# Matching a Two-Helix Binder to a Greasy, Charge-Flecked Surface

The target is a DNA-binding helix-turn-helix protein, and the sequence shown may be only one domain of it. The chemical problem is a mixed surface: nonpolar and aromatic side chains lie beside acids, bases and exposed backbone. A binder must cover the first group without neglecting the second. The structures and binding effects described here are all computed, not measured.

Target sequence: MHVRKFFKFVYHTINAVTFGGASMTEAELIIDRLYSLMRERNLTVNRLATLANITPSSLSSLIYRKSVPRVDMLHALCSALGITVHDFFDFPPYNEVEK

Starting binder sequence: SLSPEERKKALEKILEAMMKDLGAKGAELLRLNKKVQEIRKAAAENAEPLSDETIQKYLRLSRQVRKVLEEVIPDFRDAQNVFAEIQQ

Here is the predicted structure of the unmutated complex.
């Protein structure tokens, strides 16, 4: 019975981490890209939010919730970064065609 | 070649090693995820302003959680398969 109890523990651990953190492949790619662009420009969350005319809490919420931004928010962030939405997505997998 | 009893004992040793490894990875996963969730809770409550350093830590920990999780899932499936073979 030790084995079955252990498997229940592992199963619940996987689920707690997966669903508590949400599956975030798209969100993780977008948030990592956004943060990389911020670092290149020495921008904080507060300064970027100010430039994009959004609240710092909205931008922070996007990051810690690992949310996919709506296109209007993404456009405002890109404008504040001085790039186009096209430039924002110029990285794998978004700049490739599935083989 | 191994008798049925010798094969079962060999599989049981393999399973014990897999469970030890899974236990260590599971504990690490819970530890890392707790840190991630603590930052999320503080951010949601506005208890702490998110500094650049906190955001970097949060993203680093989140990547570590995902890396460990991606190791645990196939290892768990493999352990379940070994257990099923022992049960035959």

The binder has two helices joined by a loop. In the starting model, helix 1 and the far end of helix 2 cover the target's nonpolar residues, including V3, F6, F7 and I14. The early part of helix 2 meets Y35, R39 and Y64. Each step below makes several replacements in the incumbent, the best design so far. Every replacement is in the binder.

## Both helices and their ends

Q: In helix 2 of the starting design, what do Y58W, R63K and F83D do together?

A: The modelled interaction gets weaker, so the incumbent stays. Y58 hydrogen-bonds to the backbone of the target's Y64 and packs against Y64 and K66; W58 keeps only K66. K63 preserves the salt bridge to D32. F83 covers V3, R4 and F7, but D83 touches only F7, perhaps because a small acid is a poor substitute for an aromatic ring there.

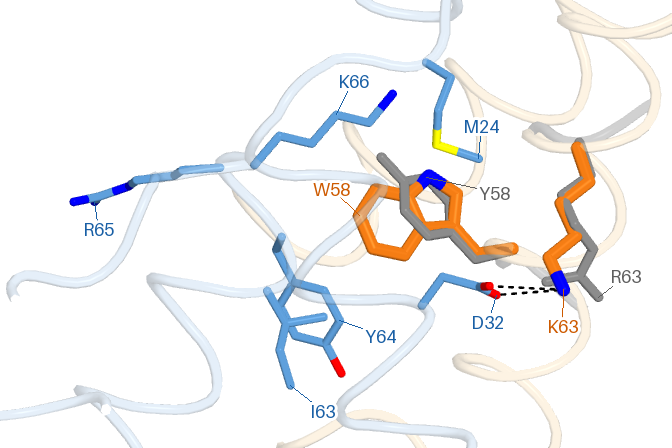
Close-up of Y58W and R63K, with the old side chains gray, the new ones orange and target residues including D32, Y64 and K66 blue. The close-ups each come from a single predicted structure, whose polar contacts are dashed; some don't hold up in repeat predictions, and the text doesn't count them.

Q: What if G26V and Q37K in helix 1 join F83W in helix 2?

A: The modelled interaction stays about level, and the incumbent is kept. V26 packs on the target's F9, V10 and T13, where G26 only grazes T13. Residue 37 has no steady contact either way, and W83 covers the same V3, R4 and F7 as F83. The contacts do not explain why the added packing brings no gain.

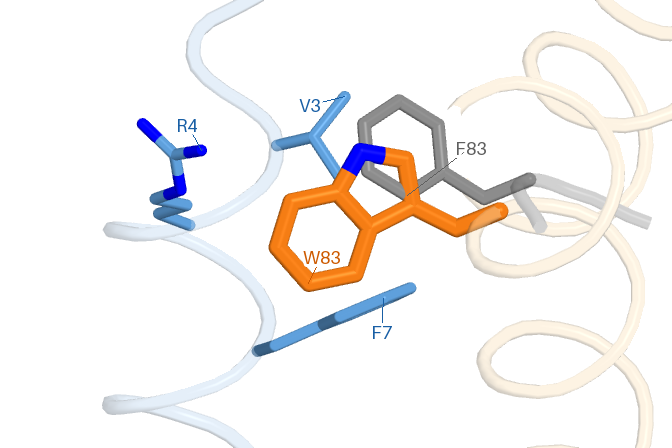
Close-up of F83W, with target residues V3, R4 and F7.

Q: How does the incumbent respond to R40Y in helix 1, with D52E and Q87E in helix 2?

A: This step is expected to reduce affinity, and nothing is carried forward. R40 gives up its hydrogen bond to the backbone of Y64, and Y40 rests on K66 instead. E52 still bonds to Y35 and reaches the backbone of V45, but the salt bridge D52 made with R39 is gone. E87 gains a salt bridge to R4, which apparently does not make up for the losses.

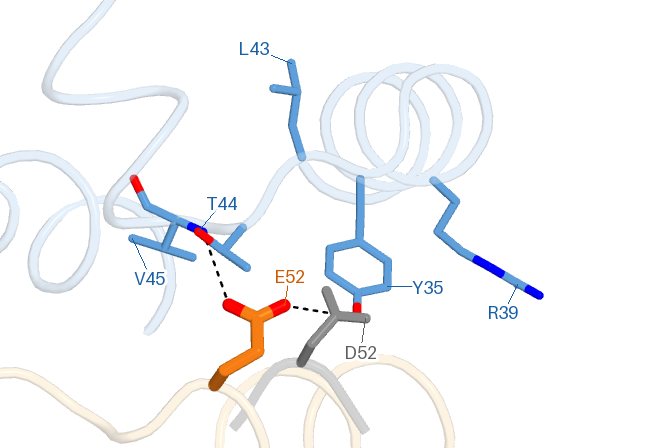
Close-up of D52E, with target residues including Y35, R39 and V45.

## The loop and the start of helix 2

Q: What follows from L30Q in helix 1, L50H in the loop and I55V in helix 2?

A: The modelled interaction gets stronger, and all three replacements enter the incumbent. Q30 keeps L30's packing on F9 and T13 and adds a hydrogen bond to T13. H50 leaves Y64 for S57. V55 drops Y35 but keeps V45 and I63, and adds Y64, both by packing and through its own backbone. A polar side chain that can also pack plausibly suits T13, though the step does not isolate any one replacement.

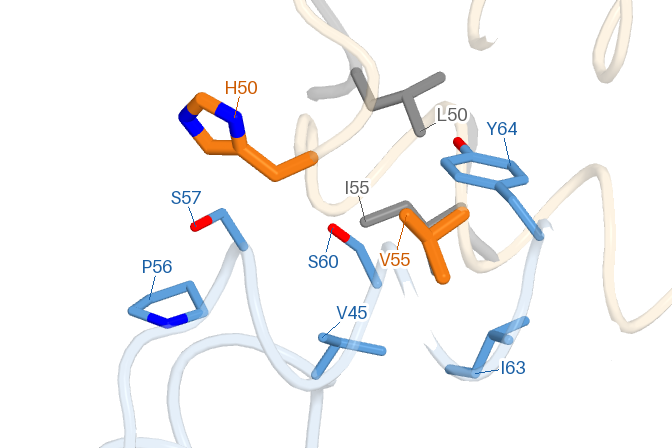
Close-up of I55V and L50H, with the old binder laid onto the new pose and target residues including V45, S57 and Y64.

## The middle of helix 1 and its neighbors

Q: Can the new incumbent take M19G and L29V in helix 1, plus R63Y in helix 2?

A: The prediction says no, by a wide margin: the modelled interaction gets much weaker, and the incumbent stands. The model finds no reliable placement for this variant, so its new contacts cannot be read. At stake are M19's packing on M1, V3 and F6, L29's on V17, and R63's salt bridge to D32. Glycine has no side chain to replace methionine's, which may contribute.

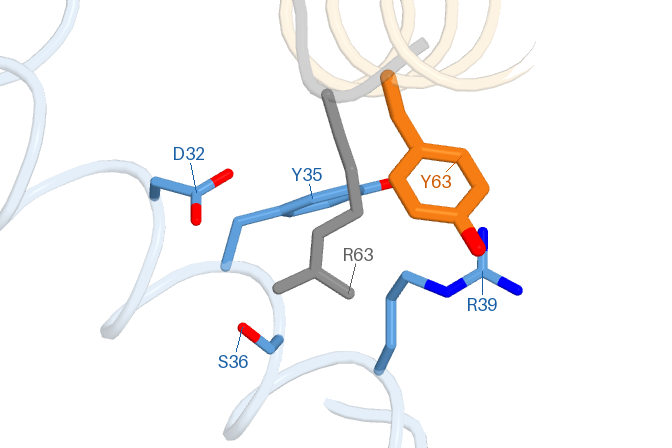
Close-up of R63Y, with target residues D32, Y35, S36 and R39.

Q: And three replacements within helix 1, E16T, L29Q and Q37S?

A: Affinity is expected to fall sharply, and the incumbent is unchanged. Again the binder's position is not reliably predicted. E16 had packed on M1 and L29 on V17, while Q37 had no steady partner. Swapping a nonpolar side chain for a polar one beside V17 is a possible cause, but not an isolated one.

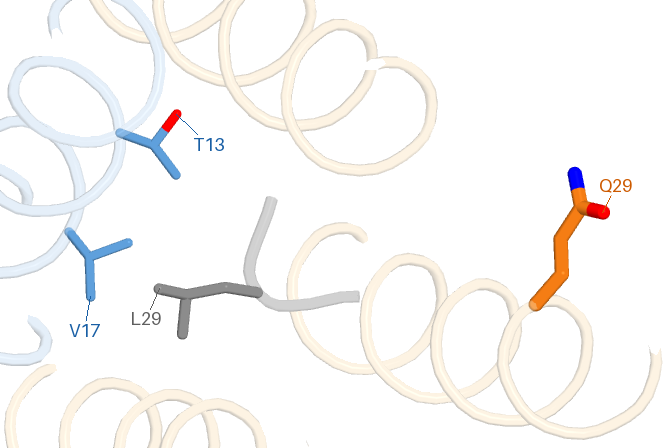
Close-up of L29Q, with the variant laid onto the earlier design's pose and target residues T13 and V17.

## Around Y35 and Y64

Q: What do S1H at the start of the chain, N33H in helix 1 and Q56M in helix 2 do?

A: The modelled interaction gets much stronger, and the trio becomes part of the incumbent. H1 touches nothing steadily, and H33 packs on V17 just as N33 did. The clearest change is at 56: Q56 merely skims its neighbors, whereas M56 packs on Y35, M38 and T44. Methionine's nonpolar chain probably suits this spot better, although the three replacements arrive together.

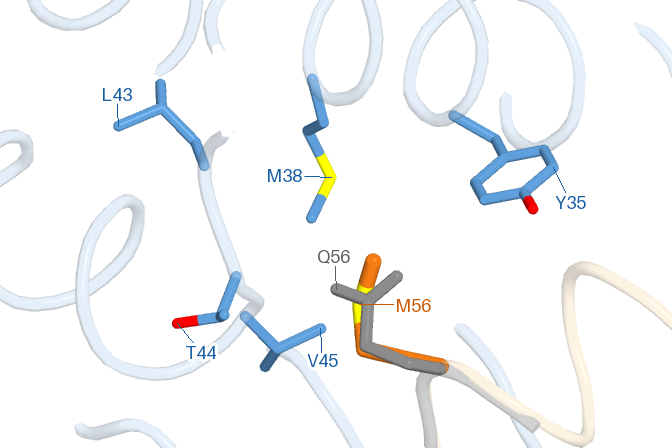
Close-up of Q56M, with target residues including Y35, M38 and T44.

Q: Suppose G26V in helix 1 is tried with H50L in the loop and V55I in helix 2. What then?

A: The modelled interaction gets weaker, leaving the incumbent in place. V26 again gains F9, V10 and T13. L50 only grazes Y64, while I55 keeps V45 and I63, adds S60, and loses both its packing on Y64 and its backbone hydrogen bond there. Isoleucine's extra bulk may disturb that fit.

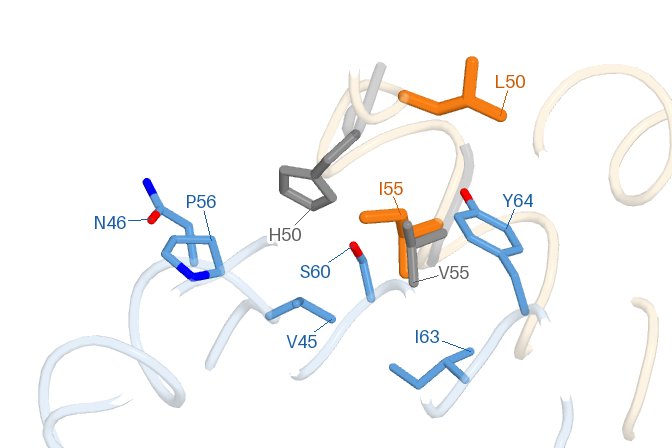
Close-up of V55I and H50L, with target residues including V45, S60, I63 and Y64.

## The K66 side and the aromatic patch

Q: What is the effect of H33S and R40W in helix 1 with A79S in helix 2?

A: The step is expected to reduce affinity greatly, and the incumbent holds. The binder settles in a shifted position. S33 only brushes V17 and A22. W40 still packs on K66 but lacks R40's hydrogen bond to the backbone of Y64, and S79 keeps F7. Serine's small size may explain the thin contact at 33.

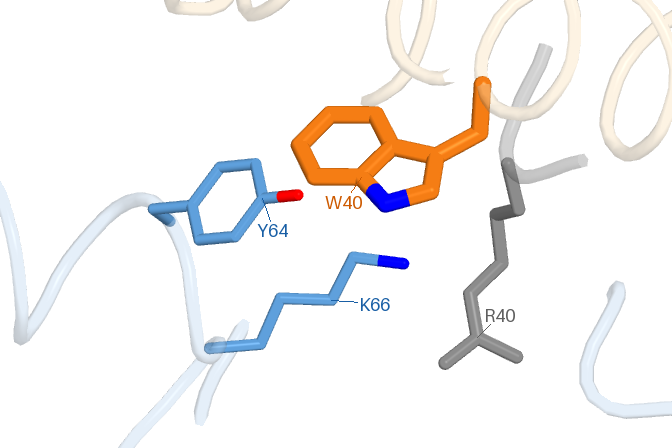
Close-up of R40W, with the old binder laid onto the new pose and target residues Y64 and K66.

Q: What about Y58E, F76Y and Q87I, all in helix 2?

A: The modelled interaction gets far weaker, so none is kept. E58 gains a salt bridge to K66 but loses Y58's packing on I63 and Y64, and it sits near the like-charged E28. Y76 retains F76's contacts with F7, V10, Y11 and I14, and residue 87 grazes R4 as before. The binder also shifts. An acid is probably a poor stand-in for an aromatic ring at 58.

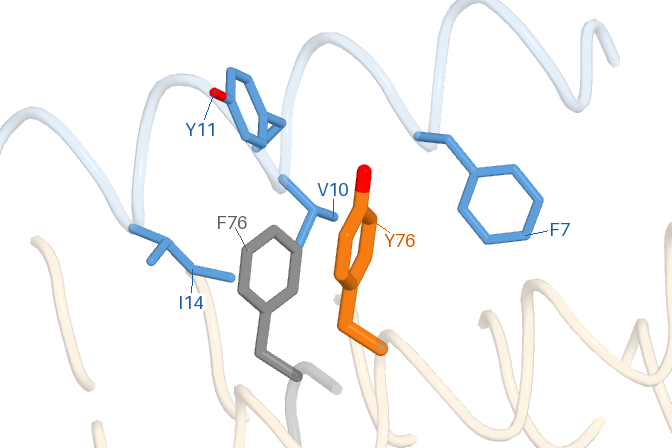
Close-up of F76Y, with target residues F7, V10, Y11 and I14.

Q: Does the incumbent gain from H33N and Q37K in helix 1 with V55I in helix 2?

A: No gain is predicted; the modelled interaction gets weaker, and the incumbent remains. N33 still packs on V17, and K37 finds no steady partner. I55 keeps V45, I63 and Y64 and adds S60, but its backbone hydrogen bond to Y64 disappears. That loss is a candidate reason, no more.

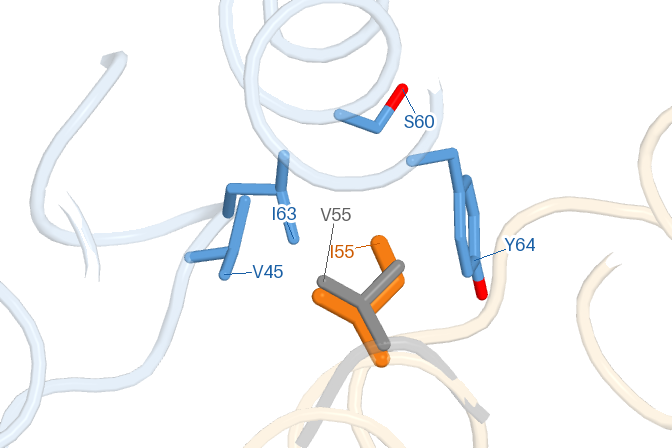
Close-up of V55I, with target residues V45, S60, I63 and Y64.

Q: How do Q30R in helix 1 and Y58M with F76Q in helix 2 fare?

A: Affinity is expected to drop steeply, and the incumbent is retained. No trustworthy placement emerges, so only the old contacts can be described: Q30 with F9 and T13, Y58 with I63 and Y64, and F76 with F7, V10, Y11 and I14. Putting polar glutamine in that last, largely nonpolar group is a likely handicap.

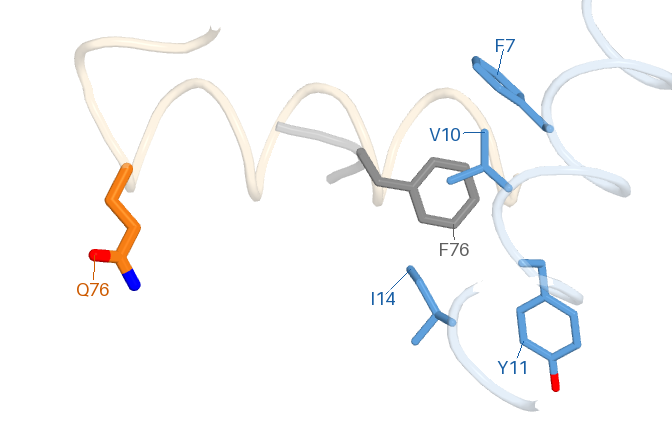
Close-up of F76Q, with the variant laid onto the earlier design's pose and target residues F7, V10, Y11 and I14.

## Along the middle of helix 2

Q: What happens with M56V, L59E and V72I?

A: The modelled interaction gets much weaker, and the incumbent stays. V56 barely reaches Y35, losing M38 and T44. E59 gives up I63 and gains a salt bridge to R39, yet lies near D32, whose like charge may work against it. R63 also loses its contacts with D32. I72 still packs on I14.

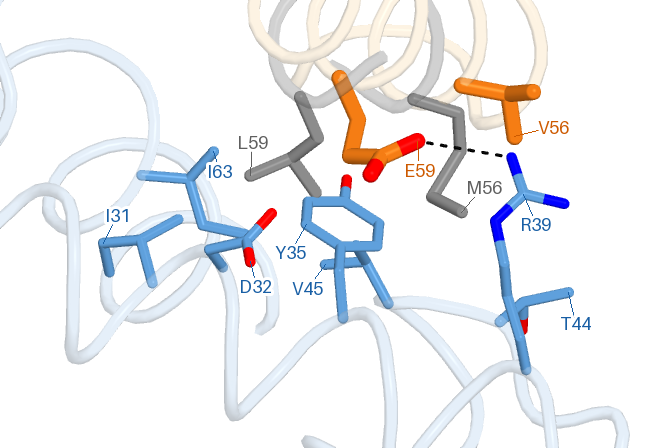
Close-up of L59E and M56V, with target residues including D32, Y35, R39 and I63.

Q: And L29A with I39S in helix 1, joined by R63Y in helix 2?

A: A large loss of affinity is expected, so nothing carries over. A29 only grazes V17 and no longer meets T13, and S39 loses Y64 entirely. Y63 packs on D32 and Y35 but cannot keep R63's salt bridge to D32, since tyrosine lacks the positive charge. Any of these losses could matter.

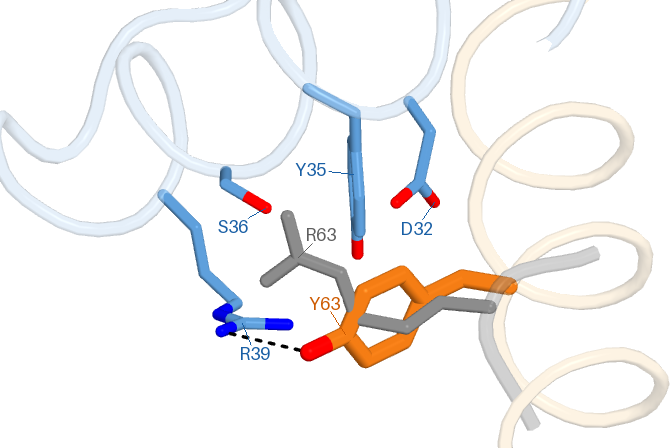
Close-up of R63Y, with target residues D32, Y35, S36 and R39.

Q: What do M56Y, R63K and F76W do in helix 2?

A: They make the modelled interaction much weaker, and the incumbent survives. Y56 packs on Y35 and R39 and bonds to the backbone of L43, but misses M38 and T44. K63 has no steady contact here. W76 keeps V10, Y11 and I14, exchanging its packing on F7 for a hydrogen bond to that residue's backbone. Tryptophan's greater size may fit less well.

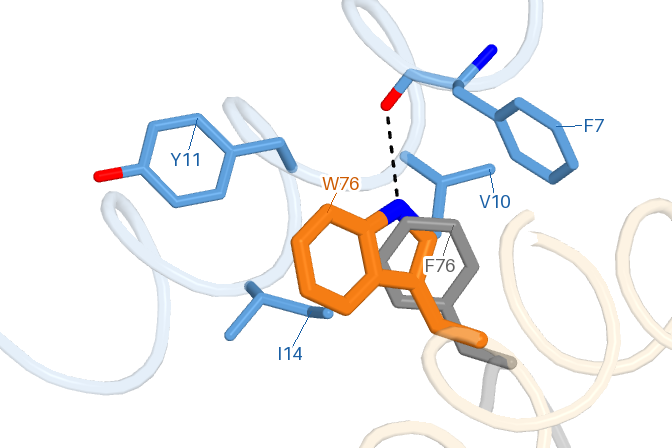
Close-up of F76W, with target residues F7, V10, Y11 and I14.

Q: What if helix 2 receives M56K, Y58R and F76P?

A: The predicted effect is a severe loss, and the incumbent is untouched. The model cannot place the binder with confidence. The old contacts at 56, 58 and 76 are mainly packing, which the two new charges would not readily replace. Proline also tends to disrupt helices, a plausible extra problem.

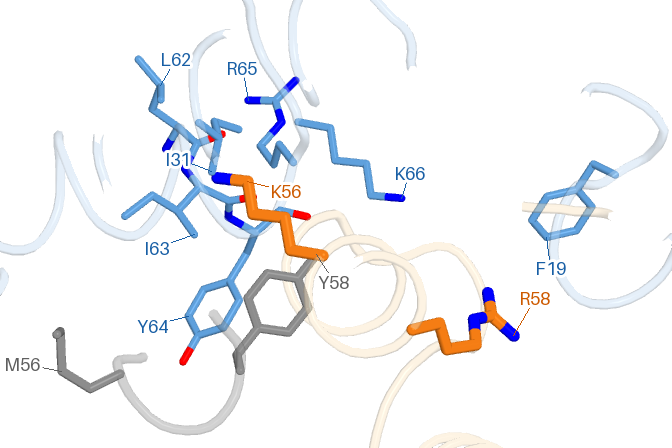
Close-up of Y58R and M56K, with the variant laid onto the earlier design's pose and target residues including I63, Y64 and K66.

## Flanking the loop, and beyond

Q: How does the incumbent take R40E in helix 1 with D52N and F76E in helix 2?

A: Badly, by prediction: the modelled interaction gets far weaker, and all three are dropped. The pose is unreliable. In the incumbent, R40 bonds to the backbone of Y64, while D52 bonds to T44 and to the backbones of V45 and N46. A charged glutamate at 76 seems ill-suited to F76's greasy surroundings, but its share of the loss is unknown.

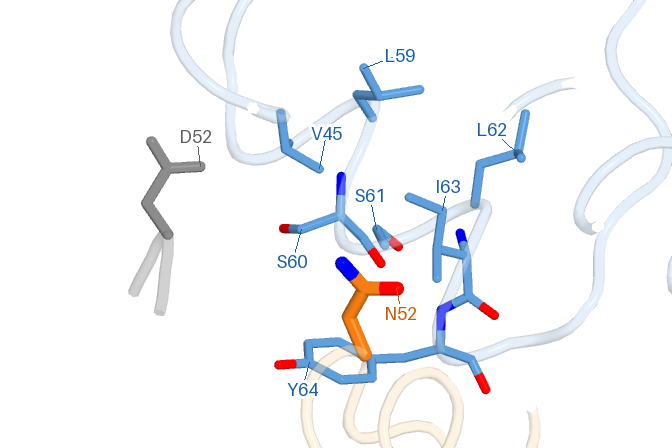
Close-up of D52N, with the variant laid onto the earlier design's pose and target residues including V45, S60 and Y64.

Q: What comes of V55I, M56Q and L59I in helix 2?

A: The modelled interaction gets weaker, and the incumbent stands. I55 keeps its packing but not its backbone hydrogen bond to Y64. Q56 retains Y35 and loses M38 and T44, in line with glutamine's greater polarity. I59 matches L59's contacts with Y35 and I63.

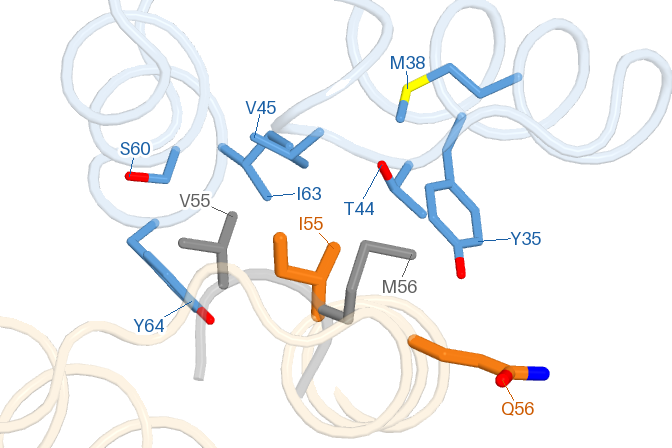
Close-up of V55I and M56Q, with target residues including Y35, M38, V45 and Y64.

Q: Finally, what do L22H in helix 1 and M56Q with L59Y in helix 2 do?

A: They are expected to reduce affinity greatly, and the incumbent is kept. No dependable pose is found. L22 had packed on F6, M56 on Y35, M38 and T44, and L59 on Y35 and I63. Histidine is more polar than leucine, which may weaken the match to F6.

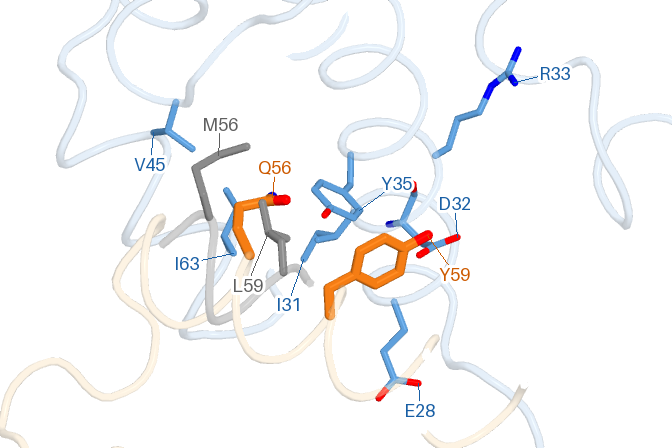
Close-up of M56Q and L59Y, with the variant laid onto the earlier design's pose and target residues including D32, Y35 and I63.

The overall best is therefore the design carrying S1H, L30Q, N33H, L50H, I55V and Q56M, with a predicted interaction far stronger than the starting design's.

Final binder sequence: HLSPEERKKALEKILEAMMKDLGAKGAELQRLHKKVQEIRKAAAENAEPHSDETVMKYLRLSRQVRKVLEEVIPDFRDAQNVFAEIQQ

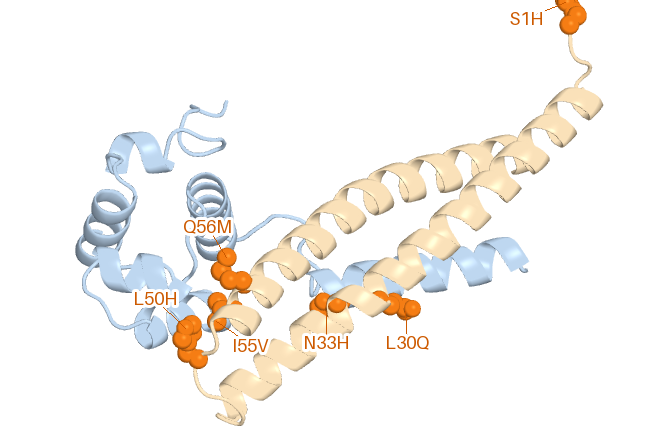
The whole final complex, with the target pale blue, the binder pale orange and the side chains that differ from the start as orange spheres.

## What this target wants from a binder

The predictions favor a nonpolar core with a few well-placed polar partners. F76 belongs among F7, V10, Y11 and I14: every step that replaces it fares much worse, even with tyrosine, which keeps the contacts. Nearby, F83 and W83 look interchangeable in a step that comes out level. In helix 1, L22 and L29 call for nonpolar side chains facing F6 and V17.

Around Y35 and Y64, the predictions favor M56, L59 and Y58, with V55 preferred to isoleucine in every step that compares them. Polar needs are specific: Q30 for T13, R40 for the backbone of Y64, D52 for the T44 to N46 stretch, and R63 for D32. Lysine at 63 keeps the salt bridge in one step and loses it in another.

What to avoid is charge within the nonpolar patches, proline inside a helix, and trust in any single gained contact, since several weaker variants gain some. Because replacements always come in groups, these are leanings about positions, not proofs.